# Nanobody design review: a carboxypeptidase regulatory-like domain-containing protein

The target is a carboxypeptidase regulatory-like domain-containing protein from Planctomycetia.

Target sequence: MTSCKYNPGLLSLLAILAVSALGCAEEDYGDLGKVTGVVTMDGQPYPGAMITFTPSEGRPSKGITDQSGNYELIYIRDTKGAEPGQHRVMITTVPPDQPDNYSGPKFKDPIPSKYNLRSELTENVVLGPNEFNFDLKK

Starting nanobody, numbered sequentially rather than by an antibody scheme: QLQLVESGGGLVQAGGSMRLSCAASGTIDDYLMGWHRQAPGKQRELVAKIFYRTTLYDDSVKGRFTISRDNTKNTVYLQMNSLKVEDTAVYYCAAIDVDNLKLLYWGQGTQVTVSS

Predicted complex (target, then binder):
């Protein structure tokens, strides 16, 4: 954590170089687990889903799926990951955009309730990398 | 509660580039942010969405437009390259509260006109 120690000449340069080499390469998740994965529906990538990991105590982590169904959890602000421990996992389709004067059919989330508002999904997050893939079945 | 102000629109020749900005009145951390557009006589349609590093694009703009965000400025950007006349529209910034998914805020819109 502490910045470089040095001497005026060679020791200062060696200390600076050592700190530079150590500090640059990898993301630090601290006390959080990295959580990524893929969501599919009946084997097909499912874009535009919000995934929420809710621990028994503490702060939920959230992500959305991209065009390939991949997600990464965000804890708060720019802090990635999720708290270690058991989480309830809820997967919900982000509702489509609709204009103010939309009069067509109301959106019905294709994701069954057992993965959604009444989710039965749980996962255990550990420190370091976690990959949780969800293949949702109608 | 969240206010969104778009800027950066204007006139541009086809093949050109333009960057739109959407400044939020507060933190965007808890919002799924997006850009939509409405061409004359058409309904408003999705252009792009972003949640932190995760992005989604409409097929008509994929590879030409890039959505990005700056959390320190509570601002979302739309970089538009290789512009076509068909991209002419009013562009709107939108925000959905990720804890509610029912709450939607819109900006006032900024006109983008692509001339041939």
């Amino acid at each position: 954590m502490t910045s470089c120690k040095y001497n005026p000449g060679l020791l200062s340069l060696l200390a600076i170089l050592a700190v530079s080499a150590l500090g640059c390469a990898e993301e630090d998740y601290g006390d959080l687990g990295k959580v990524t994965g893929v969501v599919t529906m009946d084997g097909q990538p499912y874009p535009g889903a919000m995934i929420t990991f809710t621990p028994s105590e503490g702060r939920p982590s959230k992500g959305i799926t991209d065009q390939s169904g991949n997600y990464e959890l965000i804890y708060i602000r720019d802090t990635k990951g999720a708290e270690p421990g058991q989480h309830r996992v809820m997967i919900t389709t982000v509702p489509p955009d609709q204009p103010d004067n939309y009069s067509g059919p109301k959106f019905k989330d294709p994701i069954p309730s057992k993965y959604n508002l009444r989710s039965e999904l749980t996962e255990n997050v550990v420190l370091g990398p976690n990959e949780f893939n969800f293949d949702l079945k109608k | 509660q969240l206010q969104l102000v778009e800027s950066g629109g204007g006139l541009v020749q086809a093949g050109g580039s333009m960057r739109l900005s959407c400044a939020a009145s507060g933190t965007i951390d808890d919002y799924l942010m997006g850009w939509h557009r409405q061409a004359p006589g058409k309904q408003r349609e999705l252009v792009a969405k972003i949640f932190y590093r995760t992005t989604l694009y409409d097929d008509s703009v994929k590879g030409r437009f890039t959505i990005s965000r700056d959390n320190t400025k509570n601002t979302v950007y739309l970089q538009m390259n290789s512009l076509k006349v068909e991209d002419t529209a009013v562009y709107y910034c939108a925000a959905i509260d990720v804890d509610n998914l029912k709450l939607l805020y819109w900006g006032q819109g900024t006109q983008v006109t692509v001339s041939s």

All structures and outcomes here are computed, not measured, and each effect comes from comparing predicted interfaces.

## Round 1: F51→Y and L56→Y

In the binder's CDR2, F51 rests against target K62, G63 and I64, and L56 against target D66 and Q67. Changing both to tyrosine is predicted to render the binder far less potent, so the starting design remains the incumbent.

Y51 keeps only target I64, Y56 trades target D66 for P47, and binder L101 leaves target T92. The larger side chains may fit poorly, though neither can be blamed separately here.

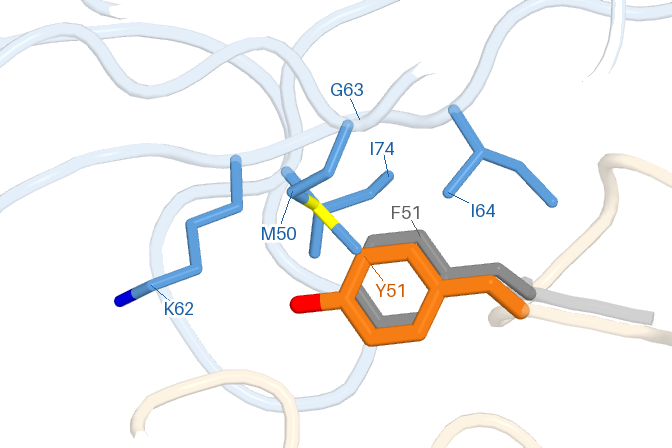
F51→Y beside target K62, G63 and I64, with the old side chain gray, the new one orange and target residues blue. Only one of the repeated predictions is pictured each time, with dashes for its possible hydrogen bonds; the text follows the consensus of the predictions, so the two can differ.

## Round 2: Y52→Q and L56→I

Binder Y52 lies against target I74 and R77 and hydrogen-bonds to the R77 backbone, while L56 contacts target D66 and Q67. Under Y52→Q and L56→I, predicted affinity moves sharply downward, and the incumbent stays.

Q52 retains the hydrogen bond and I74 contact but stops packing against R77, and I56 only grazes the target. Binder L32 gains target I64, while binder L101 loses target T92. Poorer packing at either substituted position could be responsible.

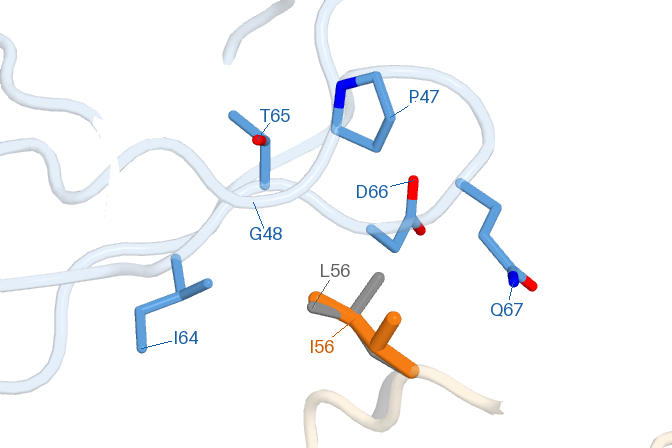
L56→I near target G48, I64, T65, D66 and Q67.

## Round 3: D29→G and L56→T

Binder D29, in CDR1, packs against target R77 and forms a salt bridge with it; L56 sits on target D66 and Q67. The pair D29→G and L56→T is expected to weaken binding greatly and is dropped.

The complex cannot be modelled reliably, so the new contacts are unknown. Removing a charge while shrinking a hydrophobic side chain may loosen two anchors at once.

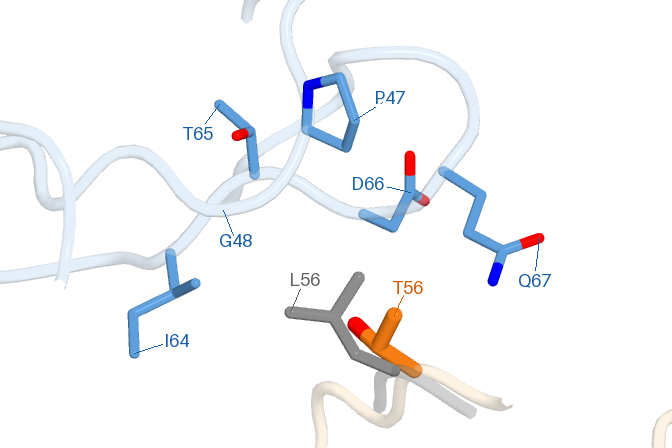
L56→T with target D66, Q67 and their neighbors.

## Round 4: F51→L and L56→V

Both substitutions shrink hydrophobic binder residues: F51, which meets target K62, G63 and I64, and L56, which meets target D66 and Q67. In the prediction, this set underperforms the incumbent by a wide margin and is discarded.

No dependable binding arrangement emerges. Since both positions stay nonpolar, size or shape probably matters at one or both.

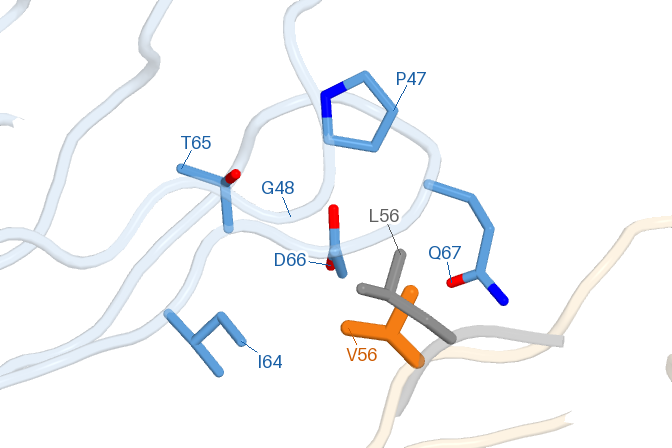
L56→V alongside target T65, D66 and Q67.

## Round 5: D29→Q

Binder D29, the salt-bridge partner of target R77, becomes a neutral glutamine. The change seems to hurt predicted binding, so D29 stays.

Q29 still leans on R77 but cannot pair with its charge, and binder L101 loses target T92. The missing electrostatic attraction is a plausible cause.

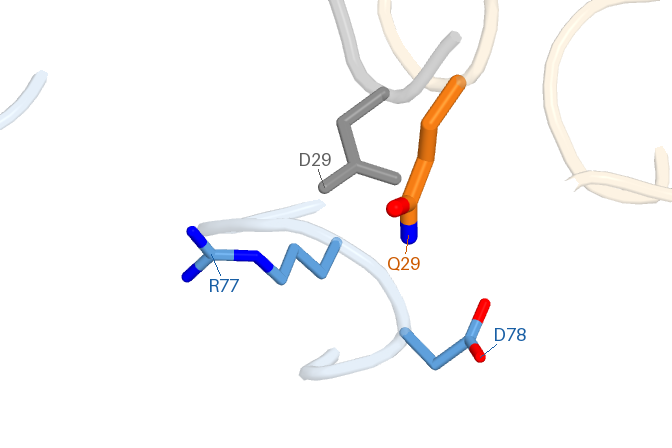
D29→Q next to target R77 and D78.

## Round 6: Y57→T and D99→N

Binder Y57 hydrogen-bonds through its backbone to target Q67, and D99, in CDR3, forms a salt bridge with target K62. Together, Y57→T and D99→N likely make a tighter binder than the incumbent, as modelled, and both are carried forward.

T57 only brushes Q67, and N99 replaces the salt bridge with a hydrogen bond to K62. These contacts do not explain the gain, and neither substitution can be credited alone.

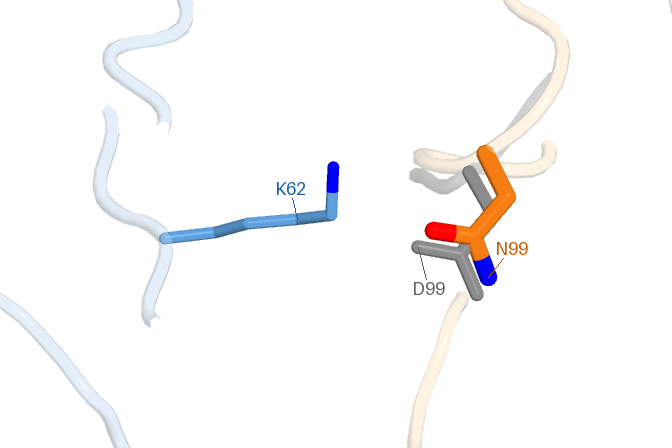
D99→N facing target K62.

## Round 7: K49→H

Binder K49, in CDR2, forms a salt bridge with target D97. K49→H renders the binder less potent in the prediction and is not kept.

H49 makes only a glancing contact with target I64, and binder L56 slips off target D66. Histidine is shorter than lysine and mostly uncharged, so it probably leaves D97 without a positive partner.

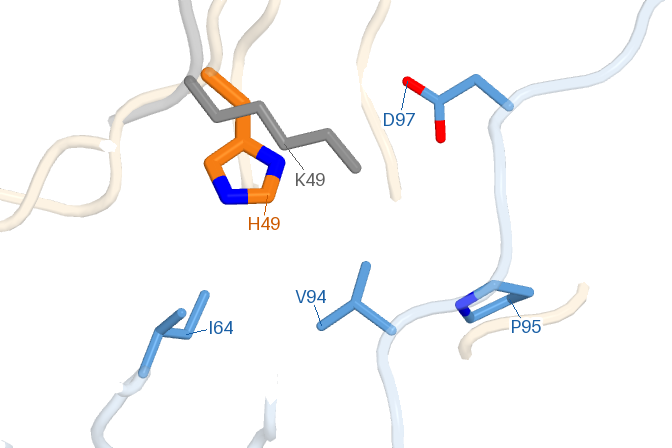
K49→H among target I64, V94, P95 and D97.

## Round 8: L56→Y

Binder L56, lying across target D66 and Q67, becomes tyrosine, this time with no accompanying substitution. Under L56→Y, computed affinity moves downward, and the incumbent holds.

Y56 keeps Q67 but loses D66, while binder R44 picks up target P99. The flat ring seems to fit this patch less well than leucine's branched tip.

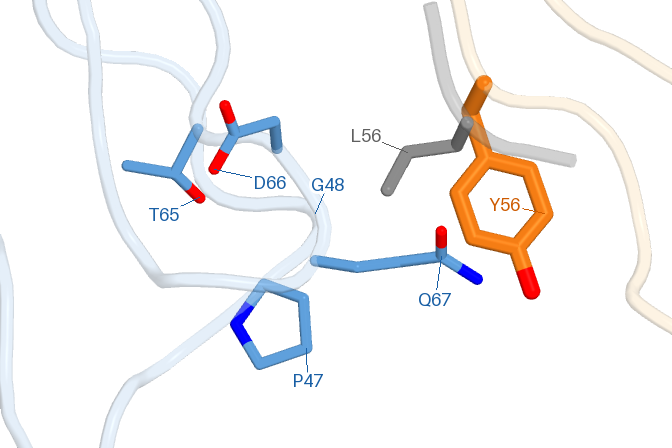
L56→Y near target P47, D66 and Q67.

## Round 9: N99→E

Binder N99 hydrogen-bonds to target K62, and glutamate would put a negative charge on a longer side chain there. N99→E is expected to weaken binding, so asparagine remains.

E99 hardly engages K62 despite their opposite charges. The extra length may misplace the carboxylate, which suggests that geometry counts for more than charge here.

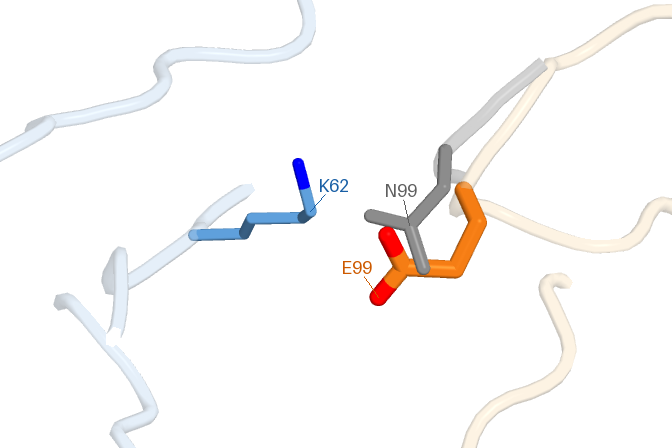
N99→E beside target K62.

## Round 10: Y52→M

Methionine replaces binder Y52, which packs against target I74 and R77 and bonds to the R77 backbone. The change seems to hurt modelled binding and is set aside.

M52 preserves both packing contacts but not the hydrogen bond, and binder F51 loses target G63. Hydrophobic contact alone appears to be a poor replacement for a ring bearing a polar group.

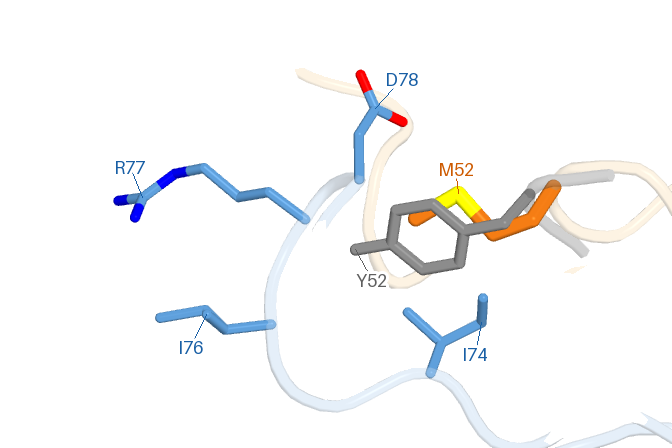
Y52→M with target I74, I76, R77 and D78.

## Round 11: F51→N and N99→Q

Binder F51 covers target K62, G63 and I64, and binder N99 hydrogen-bonds to that same K62. F51→N with N99→Q is predicted to make a much looser binder than the incumbent, and neither is retained.

The binder's placement is too uncertain to assign contacts. Losing the aromatic surface is a plausible cause, but lengthening the amide at position 99 may contribute.

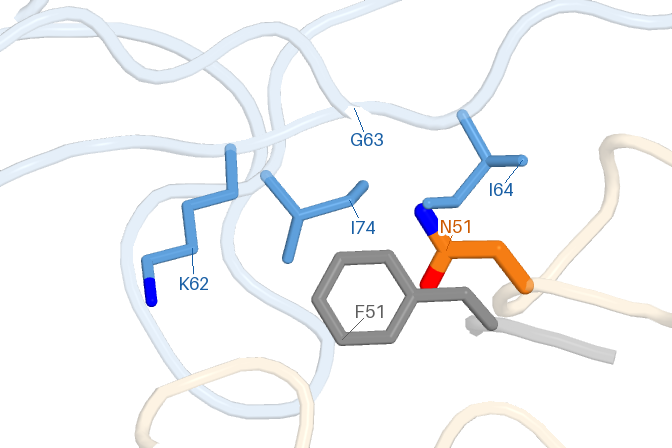
F51→N near target K62, G63, I64 and I74.

## Round 12: Y52→H

A smaller, nitrogen-containing ring replaces binder Y52, which contacts target I74 and R77 and hydrogen-bonds to the latter's backbone. In predicted binding, Y52→H outperforms the incumbent, and this variant takes its place.

H52 keeps those interactions and adds a hydrogen bond to target D78. Elsewhere, binder R69 gains a salt bridge with D78, and binder R44 meets target P99. Histidine's two ring nitrogens may let it serve both polar partners while still packing against the loop.

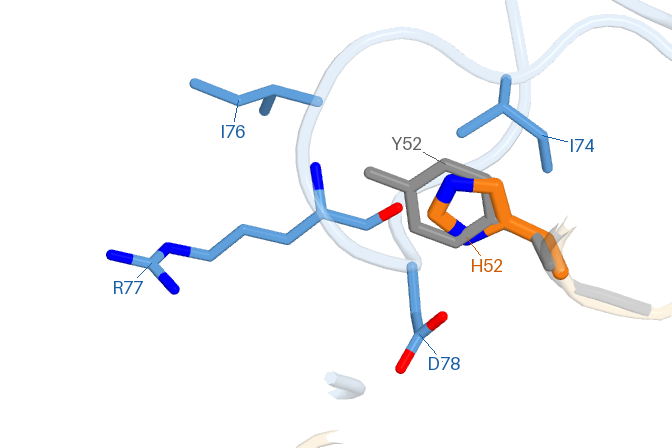
Y52→H alongside target I74, I76, R77 and D78.

## Round 13: L56→K

Binder L56 packs against target D66 and Q67, so lysine would bring a positive charge near an acid. L56→K is predicted to render the binder far less potent, and leucine stays.

There is no trustworthy model of the new contacts. Partly burying a charge may cost more than any attraction to D66 returns.

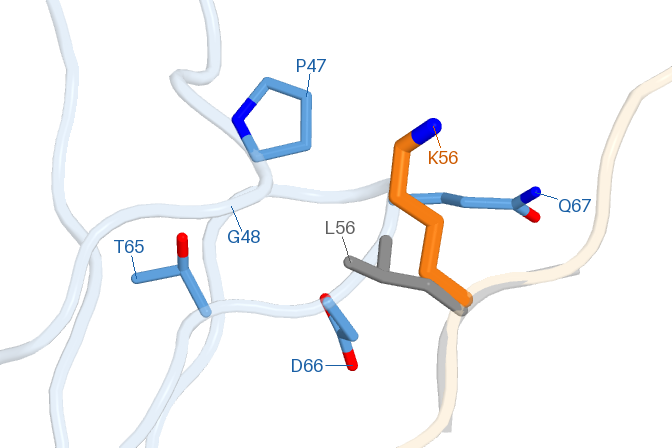
L56→K near target T65, D66 and Q67.

## Round 14: L56→V and T57→A

In the incumbent, L56 touches target D66 and Q67, and T57 is now modelled with a backbone hydrogen bond to Q67. Under L56→V and T57→A, predicted affinity falls, and the pair is dropped.

V56 packs against D66 only, and A57 scarcely reaches Q67. A reduced hold on Q67 is the likely reason, though the two effects cannot be separated.

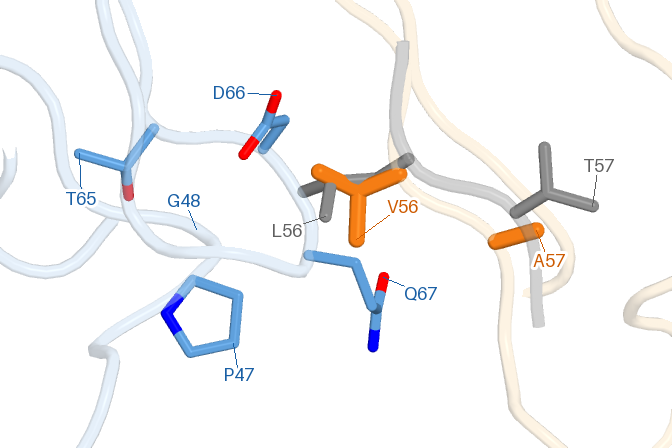
L56→V and T57→A beside target D66 and Q67.

## Round 15: D30→T and T57→D

Binder D30, in CDR1, skims target R59, while T57 bonds through its backbone to target Q67. D30→T with T57→D is expected to leave binding about as it is, so the incumbent is unchanged.

T30 has no consistent target contact, D57 keeps the backbone bond, and binder I96 loses target D97. The tolerance may reflect a peripheral site at position 30 and a main-chain interaction at 57.

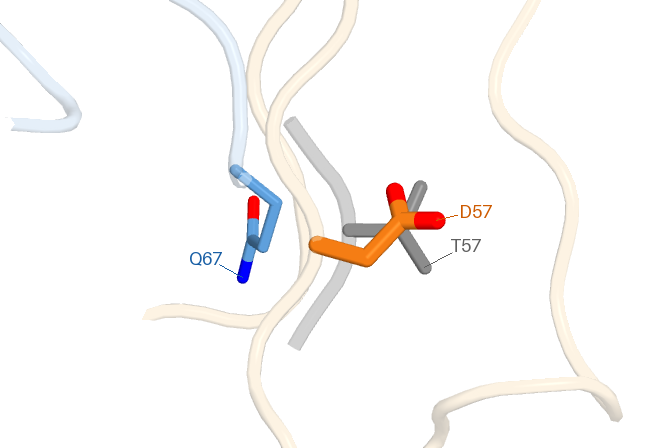
T57→D next to target Q67.

## Round 16: I96→R

Binder I96, in CDR3, sets a nonpolar side chain against target D97. With I96→R, the design is predicted to outperform the incumbent, and the substitution is kept.

R96 forms a salt bridge with D97, hydrogen-bonds to the backbone of target P95 and P96, and packs against P95. Binder K49 gives up its own bridge to D97, and binder F51 loses target G63. Arginine probably suits this loop because its guanidinium group can engage both the acid and nearby backbone carbonyls.

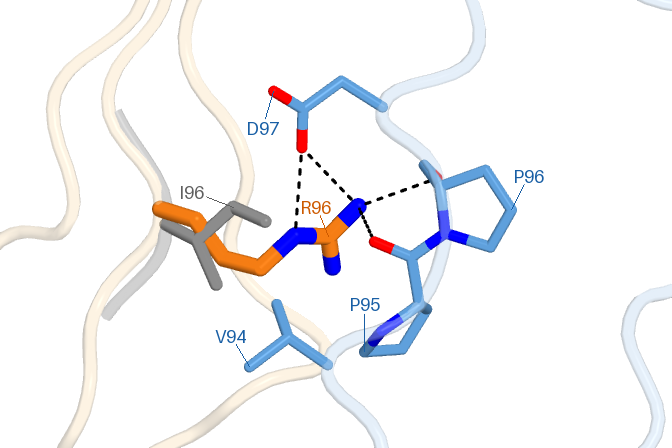
I96→R among target V94, P95, P96 and D97.

## The final design

The best design overall carries Y52→H, Y57→T, I96→R and D99→N. It is predicted to bind far better than the start, and its interface is modelled with confidence.

Final sequence: QLQLVESGGGLVQAGGSMRLSCAASGTIDDYLMGWHRQAPGKQRELVAKIFHRTTLTDDSVKGRFTISRDNTKNTVYLQMNSLKVEDTAVYYCAARDVNNLKLLYWGQGTQVTVSS

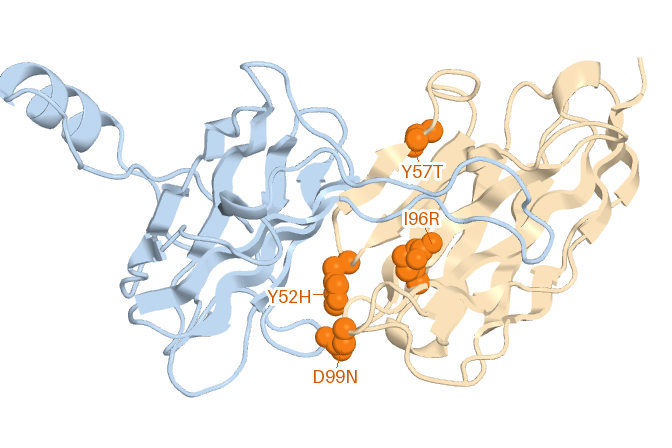
The whole final complex, with the target pale blue, the binder pale orange and side chains that differ from the start as orange spheres.

## What this target wants from a binder

The predictions favor polar partners for two target loops. At target P95 to D97, they prefer arginine to isoleucine at binder position 96, with framework H36 and W106 also contacting D97. A positive partner for that acid seems worth preserving. At target I74 to D78, they favor a ring that both packs and hydrogen-bonds at binder position 52, where histidine ranks above tyrosine and methionine below it. Binder R69 and N71 add polar contacts to D78. Aspartate is preferred to glutamine at binder position 29, although the final model shows it packing against target R77 without the salt bridge.

Along target K62 to Q67, the predictions favor keeping the binder's hydrophobic F51 and L56. In the final model, F51 rests on target I64 and I74, and L56 on target D66 and Q67. Every variant that replaces either fares worse, although F51 is never changed alone, and only tyrosine and lysine are tested singly at 56.

Opposite target K62, the favored residue at binder position 99 is the short, neutral asparagine, though its gain comes jointly with T57. Binder positions 30 and 57 appear more permissive. The predictions argue against adding a charge merely because an opposite one is close, as with lysine at 56 or glutamate at 99.